# Working an Interface: Sequential Redesign of a Three-Helix Minibinder Against a Sigma-24 Subunit

The target is the sigma-24 subunit of RNA polymerase, an ECF-subfamily sigma factor from Bacteroidales; sigma factors direct the polymerase to promoters. The sequence shown may be one domain of it.

Target sequence: MQDTERSELYLISHGNEMAFDGFMERYSAKIFYHIFGILGDYELSEELSSDVFLEVWQHRKELPKIGNILGWINTIAFNKAVSALRKKRKKQNISLEEVPDFYFPELKSPIDGIISEEECRKLNKAIDALPPRCKHIFFLAKIEEMSYDEISQLLQISKATVNYHISFALSVLREKLRKAM

The binder is a 72-residue minibinder with three helices.

Starting design: MRRRLSTEELFEEGYRLIREFARRLAREGGGRMSEREIRRRFRRYIRENLPNDPSESFIQFLYLRFIILYMS

Folding the sequences together gives this model.
Amino acid sequence: MQDTERSELYLISHGNEMAFDGFMERYSAKIFYHIFGILGDYELSEELSSDVFLEVWQHRKELPKIGNILGWINTIAFNKAVSALRKKRKKQNISLEEVPDFYFPELKSPIDGIISEEECRKLNKAIDALPPRCKHIFFLAKIEEMSYDEISQLLQISKATVNYHISFALSVLREKLRKAM
Amino acid sequence: MRRRLSTEELFEEGYRLIREFARRLAREGGGRMSEREIRRRFRRYIRENLPNDPSESFIQFLYLRFIILYMS
Repeated sequence: MQDTERSELYLISHGNEMAFDGFMERYSAKIFYHIFGILGDYELSEELSSDVFLEVWQHRKELPKIGNILGWINTIAFNKAVSALRKKRKKQNISLEEVPDFYFPELKSPIDGIISEEECRKLNKAIDALPPRCKHIFFLAKIEEMSYDEISQLLQISKATVNYHISFALSVLREKLRKAM
Repeated sequence: MRRRLSTEELFEEGYRLIREFARRLAREGGGRMSEREIRRRFRRYIRENLPNDPSESFIQFLYLRFIILYMS
């Protein structure tokens, strides 16, 4: 039941900063890891995460109308991350050696994760190599487990387009996993 | 009870279970099943057969690997 969350969004929409602080605490880690998964730059990702929440606050009056708040915030985060990537140019020397935690954070914690890091790194590296639109849609569908209908409505694209991007992502990922790299 | 698997053993066993699940799914005509139902069955299968009581994140990793390698 989402009654408490809807009440929080209503309070935020009317300028309640305490409610907004609670909102930020709830979503900040997810937003950071989403952005970090796209950029691979820790400091920039923290900066953009703050910018995401500033934008949410600036548009607070629309919050009660949003059916999927996590999906909406993720779209803002994605757009800022892509803009930042384009602005900085793709840096050939951005390190991808460290496995981001955002896809599989508990593998690192509860499983004594140094050795498992290679298996997670291979999969995360493959996901990171997807075109940004495909990566975003794949993340929403397979990591956040949003329905294709919800993704279609959030991004204002057809379900056929969602399905196309997922199918393309899976075919690329399968090729990379079957090669021993 | 048996000893807990090491991290590498856990991944190896997970990969074996993925292959076994894929074979069972093929025998049962899983091509007509929704992804939601396949995911539900997969998660149950892993929890019932993996000795370390796997985390949700590890099950999700195994599921992503399963759908990438066997469902696409």

Helix 3 supplied most of the starting interface. Its Phe61 and Leu64 lay against target residues Phe104 and Leu123, while Ile68 and Leu69 met the target helix containing Leu173, Arg174 and Leu177. On helix 1, Glu8 and Phe11 faced target residues Ile115 and Ser116, and Tyr15 hydrogen-bonded to target Glu119. Helix 2 contributed Glu35, in a salt bridge with target Lys142.

Structures and outcomes alike were computed, not measured: binding was judged in silico from a model's own rating of each interface. Each variant was compared with the parent, the best design up to that point.

## Thr7→Phe/Leu10→Val/Phe61→Met/Leu69→Tyr

It is Thr7→Phe/Leu10→Val/Phe61→Met/Leu69→Tyr whose consequences for binding are reported here: binding was predicted to worsen, and the parent was kept. In the parent, Phe61 contacted target Phe104, Leu107, Glu119 and Leu123, and Leu69 contacted Leu177; Thr7 and Leu10 did little. The variant could not be placed reliably, so its new contacts cannot be read. Losing the aromatic ring at 61 may have hurt, but four replacements came together and none can be singled out.

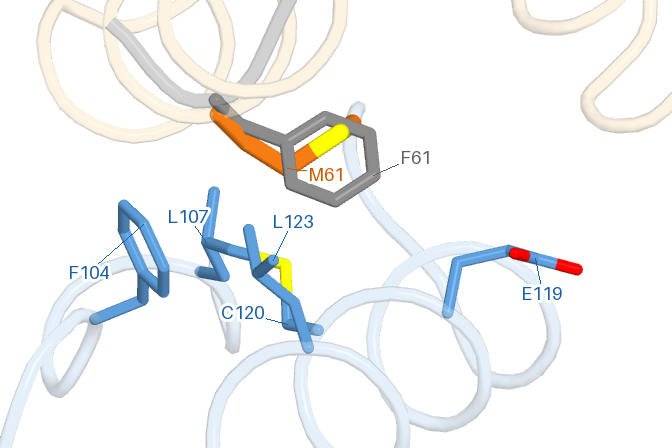
Close-up of Phe61→Met, with the old side chain in gray, the new one in orange and the target's Phe104, Leu107, Glu119, Cys120 and Leu123 in blue. Dashes in these pictures mark polar contacts in a single prediction; a bond that most other predictions lack is treated as absent in the text.

## Leu10→Ser

Once Leu10→Ser was made, the predicted interaction with the target was preserved about as in the parent, which stayed in place. Leu10, on helix 1, had no lasting contact with the target, and neither did the serine. Exchanging a greasy side chain for a small polar one therefore removed nothing visible from the interface. Phe61 picked up target Cys120, with no evident effect on the outcome.

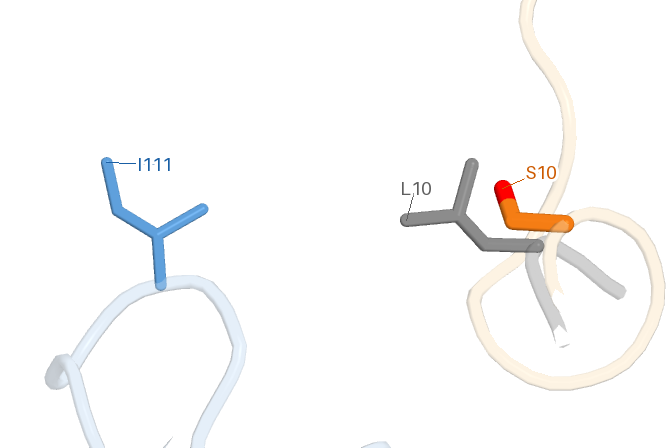
Close-up of Leu10→Ser beside the target's Ile111.

## Glu8→Gln/Leu10→Ile/Glu35→Phe

Glu8→Gln/Leu10→Ile/Glu35→Phe was likely, relative to the parent, detrimental to binding the target, according to the model. The parent was retained. Glu35, on helix 2, had formed a salt bridge with target Lys142, and Glu8 had rested on target Ile115. Phenylalanine carries no charge to pair with lysine, which probably contributed. The variant's own pose was too uncertain to show what replaced these contacts, and the three effects cannot be separated.

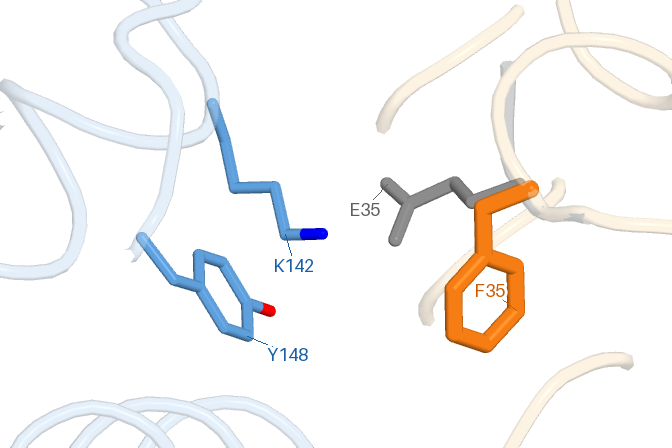
Close-up of Glu35→Phe, the variant laid onto the parent's pose, with the target's Lys142 and Tyr148.

## Thr7→Pro/Phe61→Val/Arg65→Tyr/Leu69→Phe

With Thr7→Pro/Phe61→Val/Arg65→Tyr/Leu69→Phe made, the binder was predicted to bind the target better, and this variant became the new parent. Pro7 rested on target Asp112 and Gly113, where threonine had made only light contact. Tyr65 hydrogen-bonded to target Glu119, and Phe69 extended from Leu177 to Arg174 and Met181. Val61 kept Leu107 and Leu123 but gave up Phe104 and Glu119. The broader aromatic contact at 69 may have helped, though the gain belongs to the set.

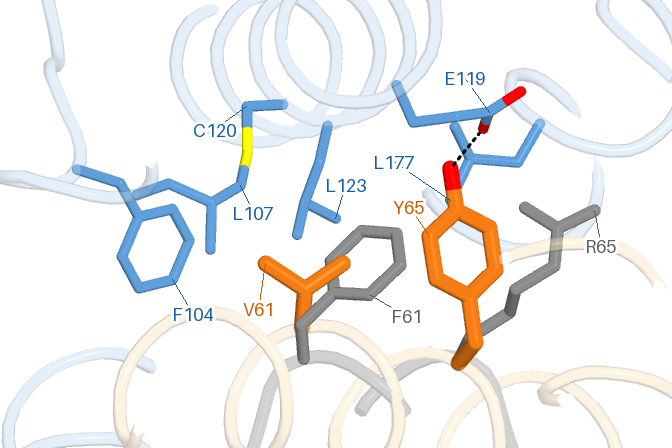
Close-up of Phe61→Val and Arg65→Tyr, with the target's Phe104, Leu107, Glu119, Cys120, Leu123 and Leu177.

## Gln60→Met

It is Gln60→Met whose consequences for binding are reported here: predicted binding held about level, and the parent was not replaced. In this parent, Gln60 on helix 3 lay against target Phe104; Met60 turned to target Ile143 instead. Methionine is flexible and hydrophobic, so it could plausibly exchange one nonpolar neighbor for another. Elsewhere, binder Arg39 gained a hydrogen bond to the backbone of target Lys142, while Glu8 lost Ile115.

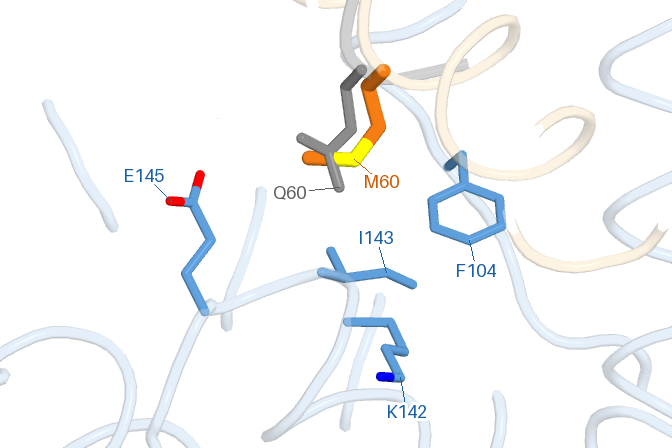
Close-up of Gln60→Met, with the target's Phe104, Lys142, Ile143 and Glu145.

## Tyr15→Ser/Val61→Phe/Leu64→Ile

Once Tyr15→Ser/Val61→Phe/Leu64→Ile was made, the modelled interaction was preserved at roughly the parent's level, and the parent stayed. Ser15 lost the hydrogen bond to target Glu119. Phe61, restored to its original identity, regained Phe104, Glu119 and Cys120, and Ile64 added Phe138 and Lys142. Helix 1 shifted its contacts: Pro7 and Leu10 gained target Ile114, while Phe11 lost Ile115 and Ser116. Gains and losses may have offset each other.

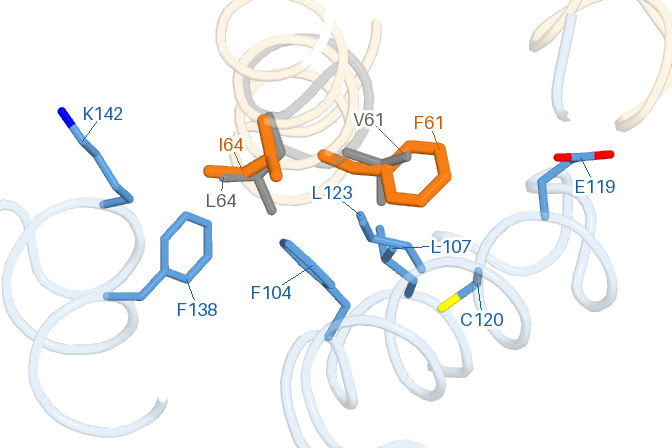
Close-up of Val61→Phe and Leu64→Ile, with the target's Phe104, Leu107, Glu119, Cys120, Leu123, Phe138 and Lys142.

## Phe11→His/Tyr15→Thr/Arg43→His/Ile67→Arg

Phe11→His/Tyr15→Thr/Arg43→His/Ile67→Arg was likely, relative to the parent, strongly detrimental to binding, by the model's estimate. The parent remained. Its Arg43 had paired with target Glu145, and its Ile67 had lain against target Lys142 and Leu170. Arginine at 67 would bring positive charge near a lysine, a likely source of repulsion. No trustworthy pose emerged, however, and the damage cannot be divided among the four replacements.

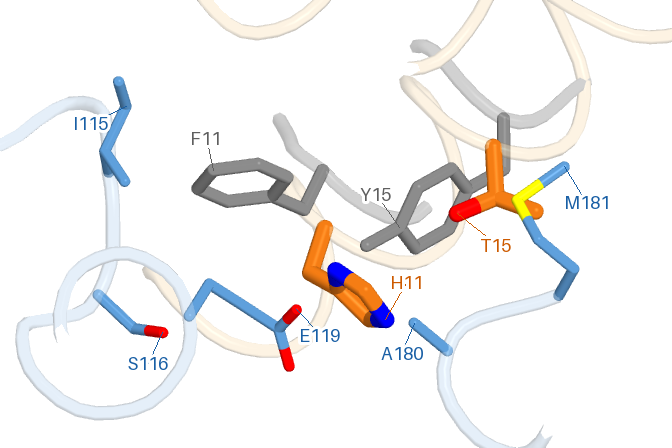
Close-up of Phe11→His and Tyr15→Thr, with the target's Ile115, Ser116, Glu119, Ala180 and Met181.

## Ile68→Met

With Ile68→Met made, the binder was predicted to bind the target worse, so the parent was kept. This was a single replacement, which makes position 68 the source of the change. Met68 still met target Leu173 and retained the backbone hydrogen bond to Arg174, but its side-chain packing moved from Arg174 to Leu177. Glu8 also lost Ile115, and Val61 lost Leu107. The longer, more flexible side chain may fit this spot less well, although the contacts alone do not settle it.

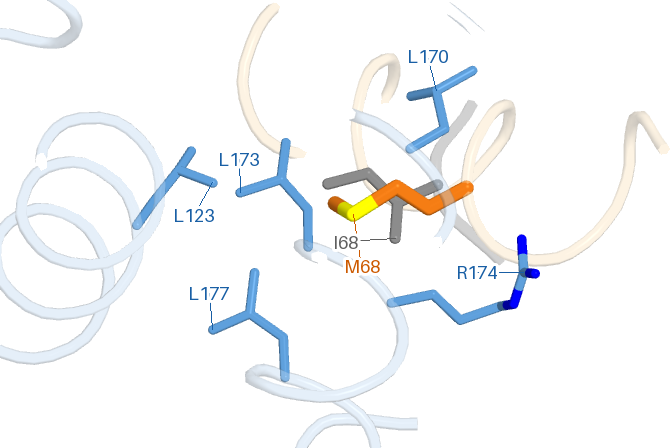
Close-up of Ile68→Met, with the target's Leu123, Leu170, Leu173, Arg174 and Leu177.

## Leu10→Ser/Tyr15→Leu/Asp53→Gly

It is Leu10→Ser/Tyr15→Leu/Asp53→Gly whose consequences for binding are reported here: binding was predicted to improve, and the variant became the new parent. Leu15 gave up tyrosine's hydrogen bond to target Glu119 and packed on target Met181, a natural hydrophobic pairing that may have helped. Ser10 touched Gly113 only lightly, and position 53, in a loop, had no steady contact before or after. On helix 3, Phe58 and Val61 both gained Ile115, and Gln60 regained its hydrogen bond to the backbone of Lys142. The credit is shared.

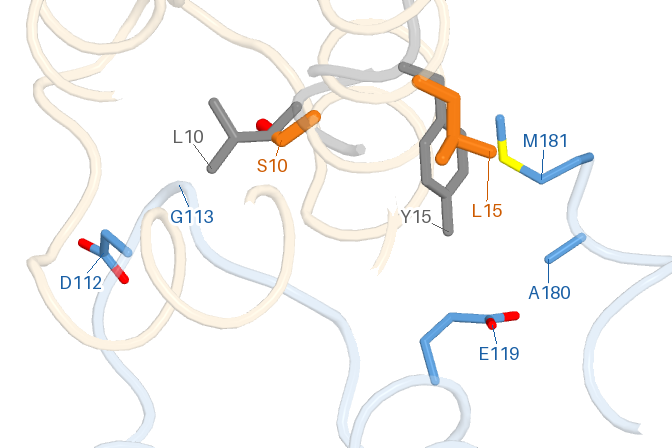
Close-up of Tyr15→Leu and Leu10→Ser, with the target's Asp112, Gly113, Glu119, Ala180 and Met181.

## Ser10→Thr/Val61→Glu/Tyr70→Arg

Once Ser10→Thr/Val61→Glu/Tyr70→Arg was made, the modelled interaction with the target was severely undermined. The parent was kept. Val61 had sat among target Leu107, Ile115 and Leu123, and Tyr70 had packed on Met181. A charged glutamate is poorly suited to such a greasy setting, which probably mattered. With no dependable pose and three replacements together, the exact share of each remains unknown.

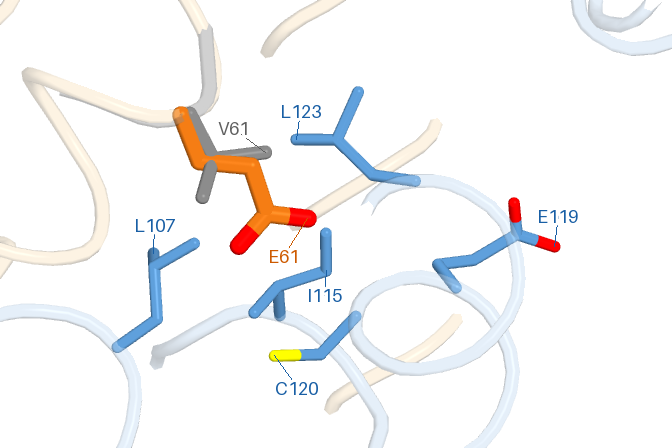
Close-up of Val61→Glu, the variant laid onto the parent's pose, with the target's Leu107, Ile115, Glu119, Cys120 and Leu123.

## Glu8→Leu/Gln60→Met/Tyr65→Phe/Phe69→Leu

Glu8→Leu/Gln60→Met/Tyr65→Phe/Phe69→Leu was likely, relative to the parent, detrimental to binding, the model indicated, and the parent was retained. Phe69 had covered target Arg174, Leu177, Arg178 and Met181; Leu69 made only slight contact with Arg174. Phe65 kept Leu123 and Leu177 but lost Ala180. The smaller, nonaromatic side chain at 69 plausibly covered less surface. The binder also shifted in its pose, so the losses cannot be pinned to one replacement.

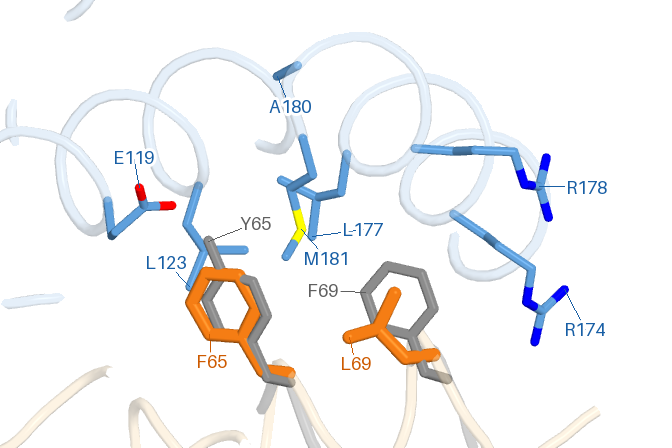
Close-up of Tyr65→Phe and Phe69→Leu, with the target's Glu119, Leu123, Arg174, Leu177, Arg178, Ala180 and Met181.

## Arg39→Lys/Arg43→Asn/Tyr65→Ala

With Arg39→Lys/Arg43→Asn/Tyr65→Ala made, the binder was predicted to bind the target far worse; the parent stood. Its Arg39 and Arg43, on helix 2, had both formed salt bridges with target Glu145, and Tyr65 had packed on Leu123, Leu177 and Ala180. Asparagine removes a positive charge and alanine removes an aromatic ring, both plausible costs. The variant had no reliable pose, and its replacements were not tested separately.

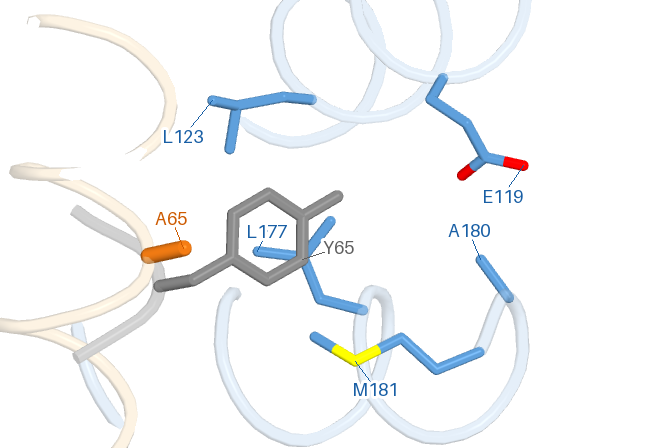
Close-up of Tyr65→Ala, with the target's Glu119, Leu123, Leu177, Ala180 and Met181.

## Glu8→Asn/Arg39→Trp/Asn52→Gln

It is Glu8→Asn/Arg39→Trp/Asn52→Gln whose consequences for binding are reported here: predicted binding worsened greatly, and the parent was kept. Trp39 made no steady contact where Arg39 had bridged to target Glu145; an uncharged ring cannot replace that charge pairing. Arg43 lost its salt bridge to the same glutamate, and Gln60 its hydrogen bond to the backbone of Lys142. Glu8 and Asn52 had made only light contacts, but their replacements may still have contributed.

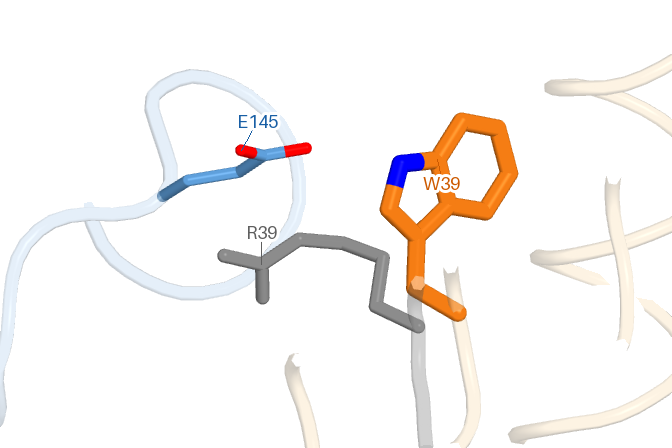
Close-up of Arg39→Trp beside the target's Glu145.

## Glu35→Tyr/Phe58→Met/Gln60→Phe/Tyr65→Phe

Once Glu35→Tyr/Phe58→Met/Gln60→Phe/Tyr65→Phe was made, the interaction was heavily undermined in the model, leaving the parent in place. Tyr35 packed on target Lys142 and Glu145 but lacked the charge for the former salt bridge with Lys142. Met58 kept only Ile115 of its three loop contacts, and Phe60 exchanged a polar contact for Leu107 and Ile143. Phe65 actually gained Met181. Lost charge pairing probably contributed, yet the pose moved and the four effects are entangled.

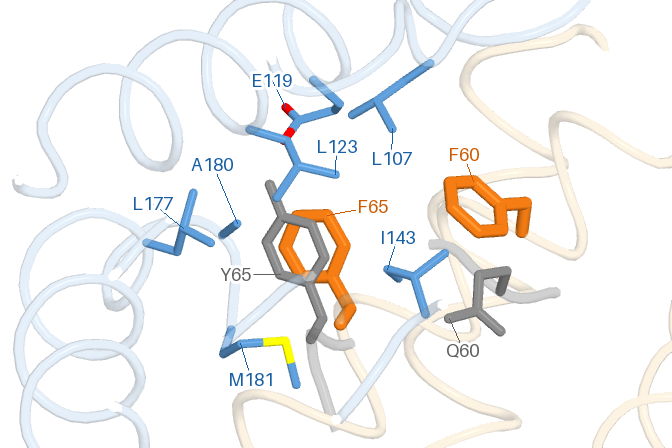
Close-up of Tyr65→Phe and Gln60→Phe, with the target's Leu107, Glu119, Leu123, Ile143, Leu177, Ala180 and Met181.

## Tyr65→Leu

Tyr65→Leu was likely, relative to the parent, detrimental to binding the target, in the model's assessment. The parent was retained. Tyrosine had packed on target Leu123, Leu177 and Ala180, whereas Leu65 only grazed Leu177. Because this replacement stood alone, the predicted loss can be traced to position 65. Leucine is hydrophobic but smaller and not aromatic, which may explain the reduced coverage. Nearby, Tyr70 also lost Met181.

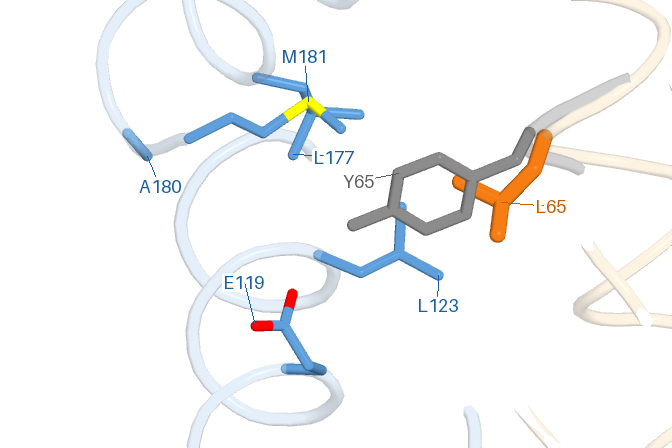
Close-up of Tyr65→Leu, with the target's Glu119, Leu123, Leu177, Ala180 and Met181.

## Phe58→Asp

With Phe58→Asp made, the binder was predicted to bind the target better, and the variant became the new parent. Asp58 still lay against target Gly113, Ile114 and Ile115, and its side chain added hydrogen bonds to the backbone of both isoleucines. A small polar side chain can meet a loop's exposed backbone in a way phenylalanine cannot, a likely reason for the gain. Around it, Ser10 and Leu50 gained Ile114, and the backbone of Pro7 hydrogen-bonded to that of target Ser116. Gln60 lost its hydrogen bond to Lys142.

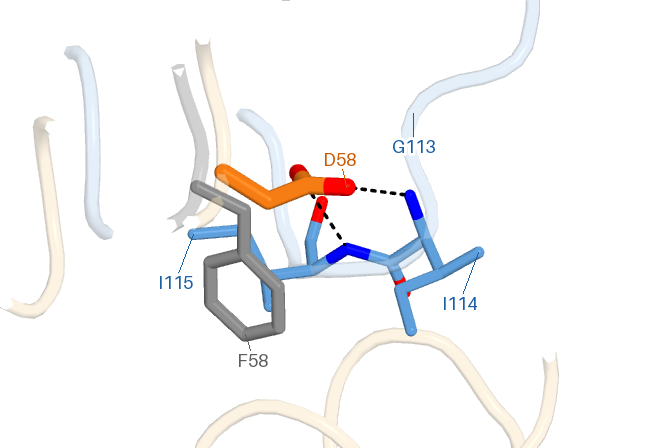
Close-up of Phe58→Asp, with the target's Gly113, Ile114 and Ile115.

## Gly53→Lys/Pro54→Val/Ser57→Tyr/Asp58→Phe

It is Gly53→Lys/Pro54→Val/Ser57→Tyr/Asp58→Phe whose consequences for binding are reported here: binding was predicted to become far worse, and the parent stayed. Phe58 lost the hydrogen bonds to the target loop and packed on Ser116 instead. Tyr57 gave up a hydrogen bond to the backbone of target Lys108, while Val54 lost Ile114. Pro7, Ser10 and Leu50 lost their loop contacts as well. Losing polar contacts to the loop backbone probably hurt, though the replacements acted together.

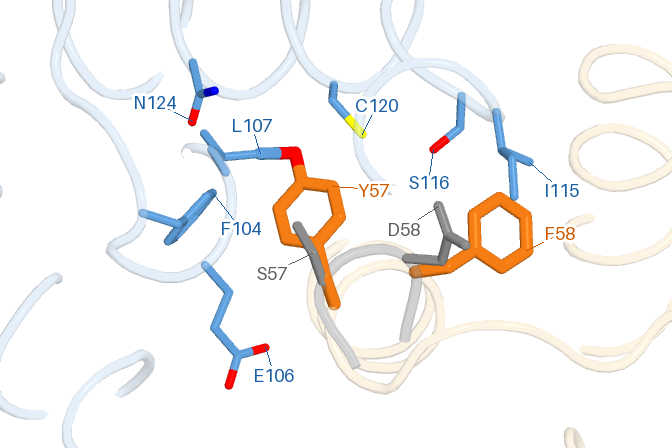
Close-up of Ser57→Tyr and Asp58→Phe, with the target's Phe104, Glu106, Leu107, Ile115, Ser116, Cys120 and Asn124.

## Asn52→Ile/Ile67→Met/Phe69→Leu/Met71→Val

Once Asn52→Ile/Ile67→Met/Phe69→Leu/Met71→Val was made, the predicted interaction was badly undermined, and the parent was kept. Leu69 lost target Arg174 and Leu177, keeping Met181 and a backbone hydrogen bond to Arg178. Met67 only brushed Lys142, where isoleucine had packed, while Ile52 still met Ile114. Reduced aromatic coverage at 69 is a plausible cost, but no replacement was isolated.

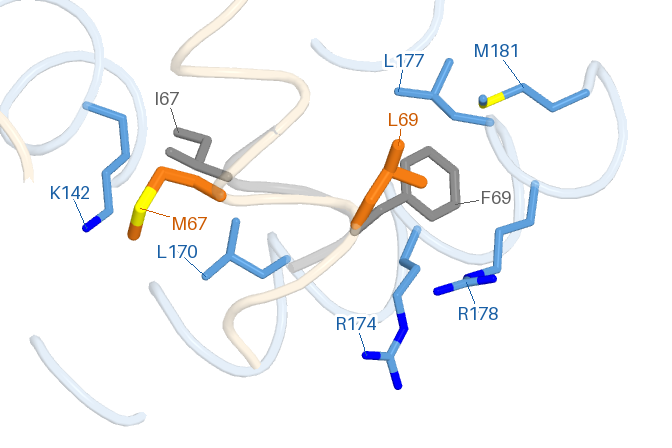
Close-up of Phe69→Leu and Ile67→Met, with the target's Lys142, Leu170, Arg174, Leu177, Arg178 and Met181.

## The final design

The best design was therefore the Phe58→Asp variant, predicted to bind far better than the starting design. It differed at eight positions: Pro7, Ser10, Leu15, Gly53, Asp58, Val61, Tyr65 and Phe69.

Final design: MRRRLSPEESFEEGLRLIREFARRLAREGGGRMSEREIRRRFRRYIRENLPNGPSESDIQVLYLYFIIFYMS

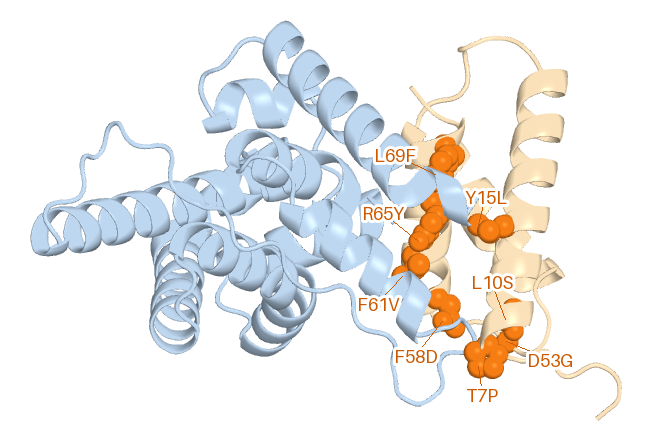
The whole final complex, with the target in pale blue, the binder in pale orange and the side chains that differ from the start as orange spheres.

## What this target wants from a binder

The predictions favor a binder that matches three different surfaces. At the target's 108–116 loop, they favor a small, polar side chain at binder position 58, where aspartate can hydrogen-bond to the backbone; this is among the clearest lessons, since that replacement was tested alone. Ser57 and Pro7 add contacts there, but their value was never isolated.

Along the target's helices, the predictions favor hydrophobic and aromatic side chains. Tyr65 is best supported: leucine alone was worse, and the phenylalanine and alanine variants also lost, though in company. Isoleucine at 68 outdid methionine in a direct test. Phenylalanine at 69 has consistent but shared support. Position 61 tolerated valine or phenylalanine, while glutamate appeared only in a much weaker combination. Leucine at 15 suits Met181, again with shared credit.

Around target Lys142 and Glu145, complementary charge appears valuable: Glu35 for the lysine, Arg39 and Arg43 for the glutamate. Every variant that replaced one of them was predicted to do worse, but always alongside other edits. The sensible course is to avoid uncharged substitutes there, to avoid shrinking the aromatic side chains at 65 and 69, and to spend freer exploration on position 60, where methionine alone made little difference.